Client: My target is a DUF2470 domain-containing protein from a Gammaproteobacteria bacterium: MKKLSEDDKDGIIEHMNSDHPDAVLLYLRHYAKLPLSESGVIVDVEENEIKVKATIRNKNSGELKNAMVVIPLIRRVETIKEAEHVMVEMFLAAKKALEV

My starting antibody Fv is: VH: QVQLVQSGAEVKKPGASVKVSCKASGYTSTFKTLSWVRQAPGQGIEWMGWINPNSGETNYAQKVQGRVTMTTDRSTSTAYMDLRSLRSDDTAVYYCARRLRIYDETTGKLIFGMVWGQGTTVTVSS VL: DVVMTQSPLSLPVTLGQPASISCRSSQSLLKSYGINLLNWFQQRPGQSPRRLIYKASNRASGVPDRFSGSGSGTDFTLKISRVEAEDVGFYYCMQSLQGTWTFGGGTKVEIK

Where do they meet?

Consultant: Every structure and binding verdict here comes from computation, not measurement. Numbering is sequential along each chain, and antibody residues carry VH or VL.

The site centers on an acidic target helix running from E6 to N17. VH R99 forms salt bridges with target D7 and D10, and VH R101 with E6, D10 and D44. VH Y103 and VH L110 rest against a target strand at V43, while VL Y33 lies between the acidic helix and target I80 and E84.

Client: How would you classify the effect of VH T30D on binding?

Consultant: Essentially unchanged, by prediction. This CDR-H1 threonine has no stable contact, and aspartate puts a negative charge near target D44, apparently at little cost. The starting design remains the current lead.

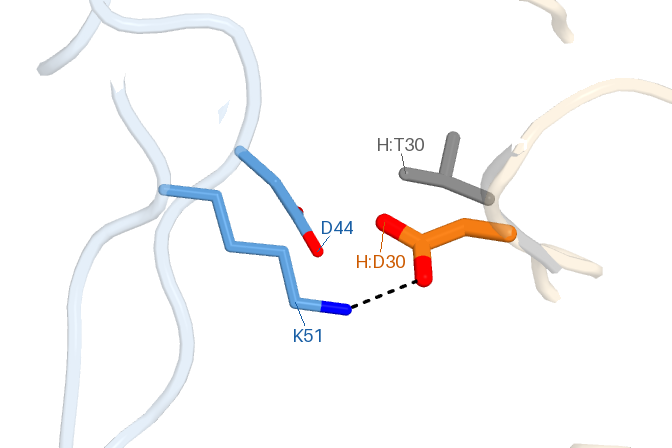
VH T30D near target D44 and K51, with the old side chain gray, the new one orange and target residues blue. Only one of the repeated predictions is pictured each time, with dashes for its possible hydrogen bonds; some don't hold up in repeat predictions, and the text doesn't count them.

Client: I'm worried VH F31V might wreck binding. Should I be?

Consultant: No, it is predicted to enhance it. The CDR-H1 phenylalanine makes no lasting contact, whereas valine sits against target E6. VH T30 also gains a hydrogen bond to the target V43 backbone, though VH T33 loses one to E6 and VH K32 nears the like-charged target K51. The smaller residue may let the loop settle better. This variant becomes the current lead.

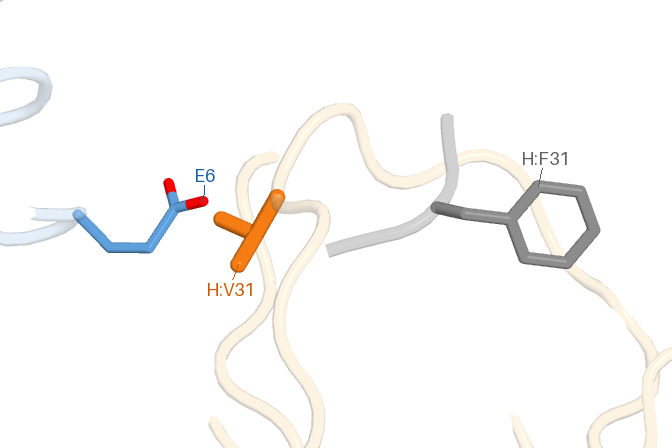
VH F31V beside target E6, with the old binder laid onto the new pose.

Client: Does VL S32Y improve binding?

Consultant: No, it's roughly neutral in the model. Serine in CDR-L1 already touches target I80. Tyrosine reaches K81 as well, without evident benefit, so serine stays.

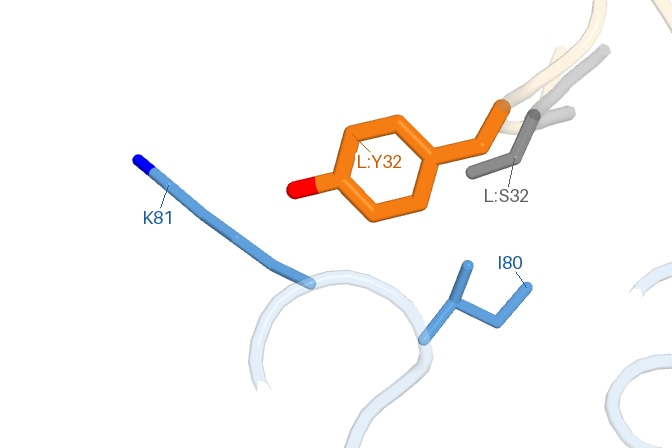
VL S32Y with target I80 and K81.

Client: Evaluate VH R99S: better binder, worse binder, or equivalent?

Consultant: Equivalent, as computed. The CDR-H3 arginine lies against target E6 and D7 and pairs with D7 and D10, while serine holds none of these contacts. Those salt bridges may barely repay the cost of stripping water from the charges. The current lead stands.

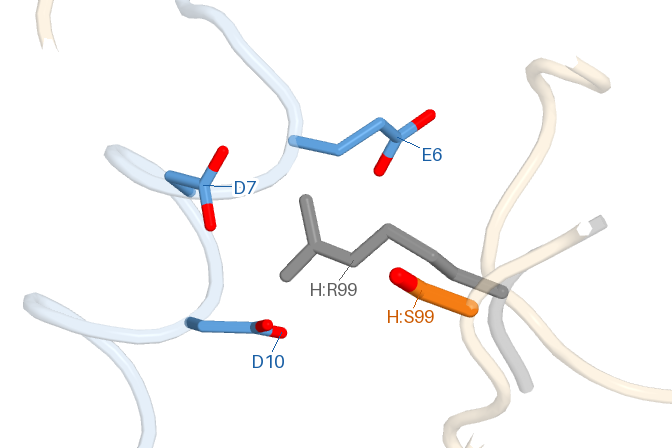
VH R99S with target E6, D7 and D10.

Client: Is binding increased, decreased or unchanged with VH L110K?

Consultant: Greatly decreased, the prediction says. Leucine in CDR-H3 covers the hydrophobic target V43. The lysine variant cannot be placed reliably, so its contacts are unknown, but a charge plausibly suits this greasy patch poorly. It is dropped.

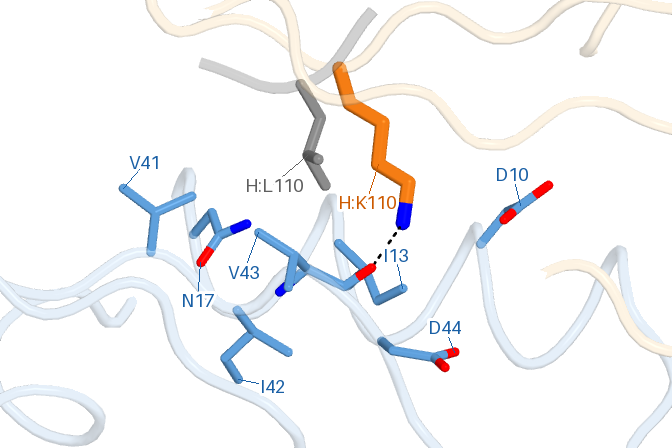
VH L110K among target residues including I13, V41 and V43.

Client: Should I worry about combining VH R99K and VH F112L?

Consultant: No, the pair seems to leave predicted binding alone. Lysine keeps the salt bridges to target D7 and D10. Leucine only grazes D10 and E14, where the CDR-H3 phenylalanine packs, and VH R101 gains a hydrogen bond to the target E6 backbone. Their separate effects are unknown, and neither substitution is kept.

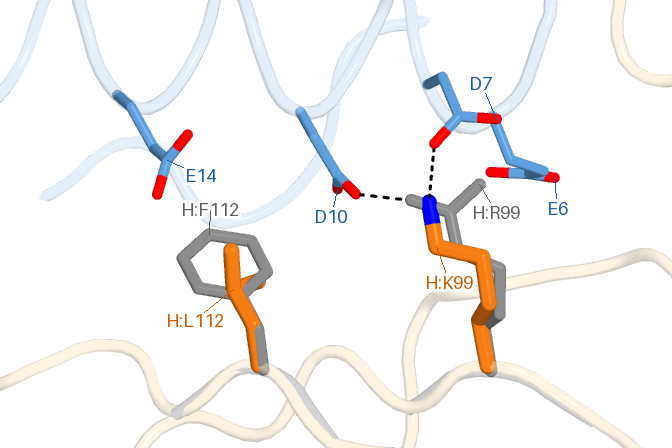
VH R99K and VH F112L with target E6, D7, D10 and E14.

Client: Does VH T30R strengthen binding?

Consultant: No, it's predicted to be about neutral. Arginine still lies against target V43 and D44, trading threonine's hydrogen bond to the V43 backbone for a D44 salt bridge, close to the positive K51. Meanwhile VH K32 loses its bridge to target D44, and VH R101 its bridge to E6. Despite some added packing elsewhere, the changes appear to cancel, and threonine stays.

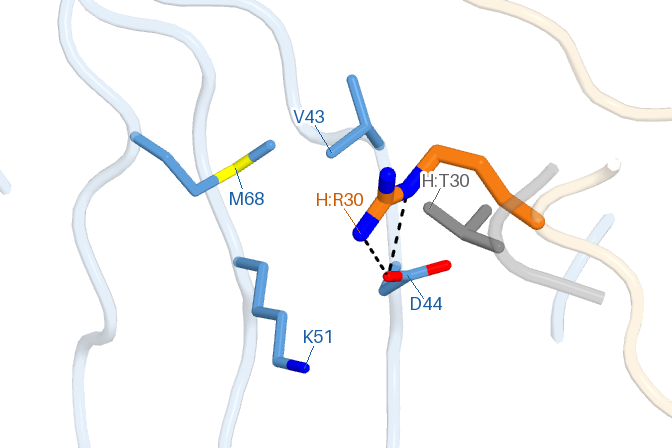
VH T30R with target V43, D44, K51 and M68.

Client: Is VH R99Q a better binder, a worse one, or equivalent?

Consultant: A better binder, by prediction. Glutamine replaces arginine's salt bridges to target D7 and D10 with a hydrogen bond to D7. VH T33 and VH R101 gain backbone-mediated hydrogen bonds with target E6, while VH E105 loses its bond to N66. Since serine and lysine variants come out level, charge seems dispensable here, and glutamine's reach and polar tip may simply fit better. This is now the current lead.

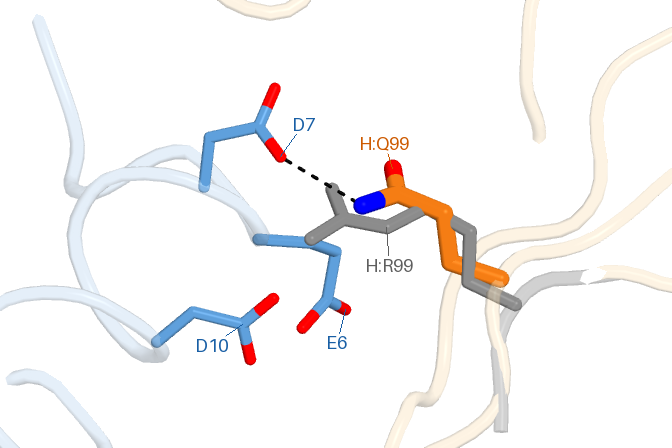
VH R99Q with target E6, D7 and D10.

Client: Classify the effect of VH G108D together with VH L110V.

Consultant: Predicted binding is increased. In CDR-H3, a glycine that just brushes target V41 becomes an aspartate paired with K53. Valine keeps leucine's contact with target V43 and adds I13. Target K53 also gains a hydrogen bond from VH Y103 and loses its bridge to VH E105. Either substitution could be responsible, and both enter the current lead.

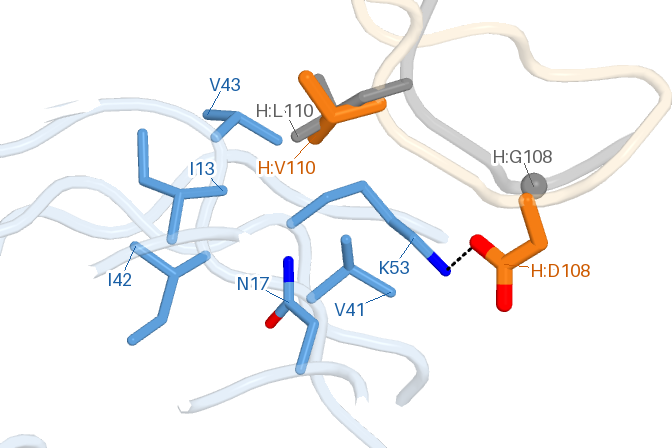
VH G108D and VH L110V with target residues including I13, V41, V43 and K53.

Client: I'm worried VH F112W might hurt binding. Should I be?

Consultant: Yes, binding is predicted to worsen. Phenylalanine now spans target D10, I13 and E14, but tryptophan retains only D10. VH K32 switches from target D44 and E46 to D10, and VH T33 loses its backbone hydrogen bond to E6. The larger ring may shift the interface more than new VL contacts can offset. Phenylalanine stays.

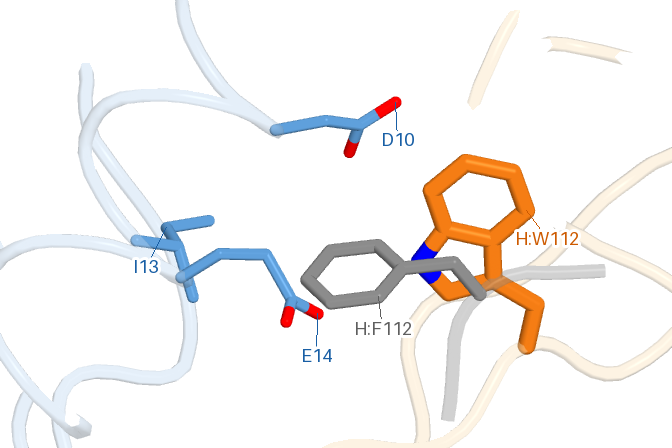
VH F112W with target D10, I13 and E14.

Client: Does VH T33Y plus VH F112L improve binding?

Consultant: No, it makes modelled binding much worse. Tyrosine still touches target E6 but lacks threonine's backbone hydrogen bond, and leucine keeps D10 while losing I13 and E14. VH Q99 and VL S96 lose their hydrogen bonds to target D7, and VL S32 leaves I80. VH F112L is tolerated in the earlier pair, which casts suspicion on tyrosine, but the backgrounds differ and neither is isolated. Both are dropped.

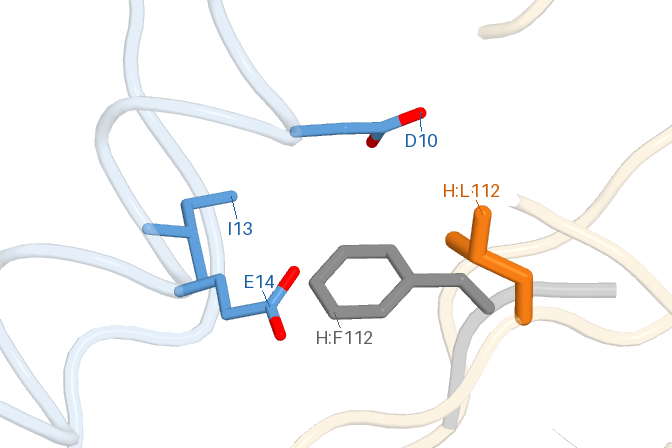
VH F112L with target D10, I13 and E14.

Client: Evaluate VH T33L with VH E57K: better, worse or equivalent?

Consultant: A worse binder, as computed. Leucine stays against target E6 without the backbone hydrogen bond. In CDR-H2, lysine replaces a salt bridge to target K3 with two neighboring positive charges. Either change could hurt, and the current lead stands.

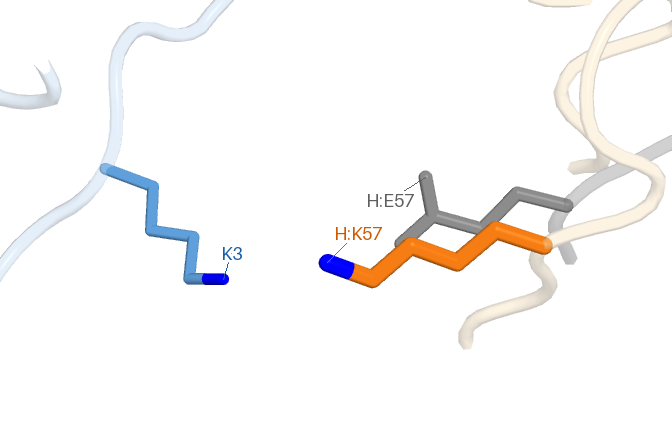
VH E57K beside target K3.

Client: How would you classify VH E57D?

Consultant: Predicted binding is about unchanged. The shorter acid still pairs with target K3, suggesting that either length serves. VH T33 gains a hydrogen bond to target E6 without clear benefit, so glutamate stays.

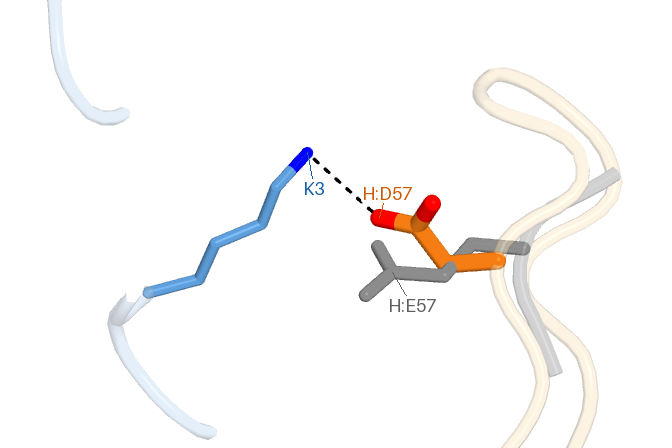
VH E57D beside target K3.

Client: Could VL I35T wreck binding?

Consultant: No, it's expected to leave binding alone. This CDR-L1 isoleucine only skims target G11, and threonine makes no persistent contact, so there seems little to lose or gain. The current lead is retained.

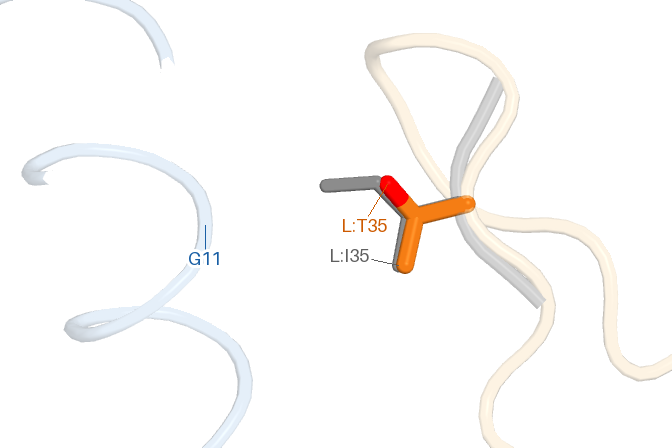
VL I35T near target G11.

Client: Does VH K32V improve binding?

Consultant: No, it makes predicted binding worse. The CDR-H1 lysine bridges to target D44 and E46. Valine instead leans on E6, which probably cannot replace that charge pairing. Lysine stays.

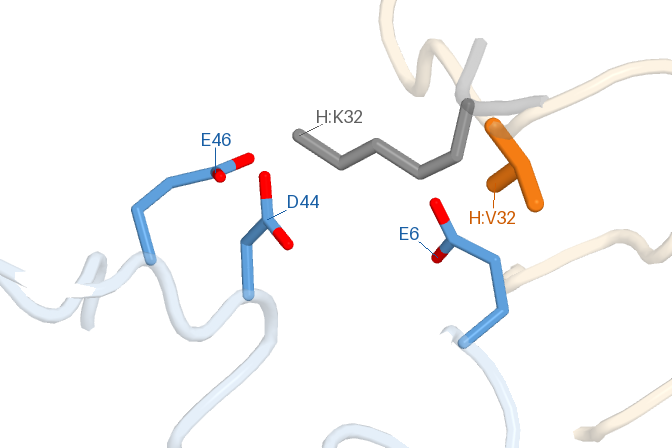
VH K32V with target E6, D44 and E46.

Client: Which design is best overall?

Consultant: The one carrying VH F31V, R99Q, G108D and L110V. It is predicted to bind far better than the start, with a confidently modelled interface: VH: QVQLVQSGAEVKKPGASVKVSCKASGYTSTVKTLSWVRQAPGQGIEWMGWINPNSGETNYAQKVQGRVTMTTDRSTSTAYMDLRSLRSDDTAVYYCARQLRIYDETTDKVIFGMVWGQGTTVTVSS VL: DVVMTQSPLSLPVTLGQPASISCRSSQSLLKSYGINLLNWFQQRPGQSPRRLIYKASNRASGVPDRFSGSGSGTDFTLKISRVEAEDVGFYYCMQSLQGTWTFGGGTKVEIK

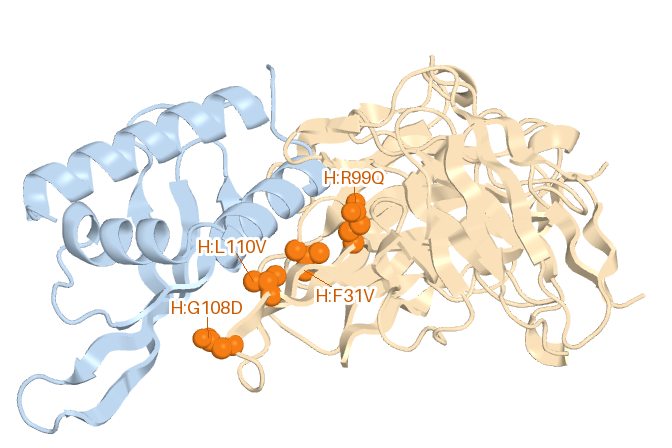
The final complex, with the target pale blue, the binder pale orange and side chains that differ from the start as orange spheres.

Client: So what does this target want from a binder?

Consultant: The predictions favor selectively placed positive charge: VH K32 facing target D44 and E46, and VH R101 facing E6, D10 and D44. At VH 99, they prefer a neutral glutamine bonded to target D7. Acids at VH 57 and VH 108 complement target K3 and K53.

For packing, they favor a compact valine at VH 31, a hydrophobic residue at VH 110 over target I13 and V43, and phenylalanine at VH 112 against the helix. VH Y103 and VL Y33 supply aromatic contacts, and VL K31 and VL K55 pair with target D8 and E14. Like VH R101, these are never varied, so their importance is inferred from contacts alone.

The predictions argue against lysine at VH 110, tryptophan at VH 112 and giving up the lysine at VH 32. More tentatively, since the evidence comes from paired substitutions, they favor avoiding a bulky residue at VH 33 or a positive charge at VH 57.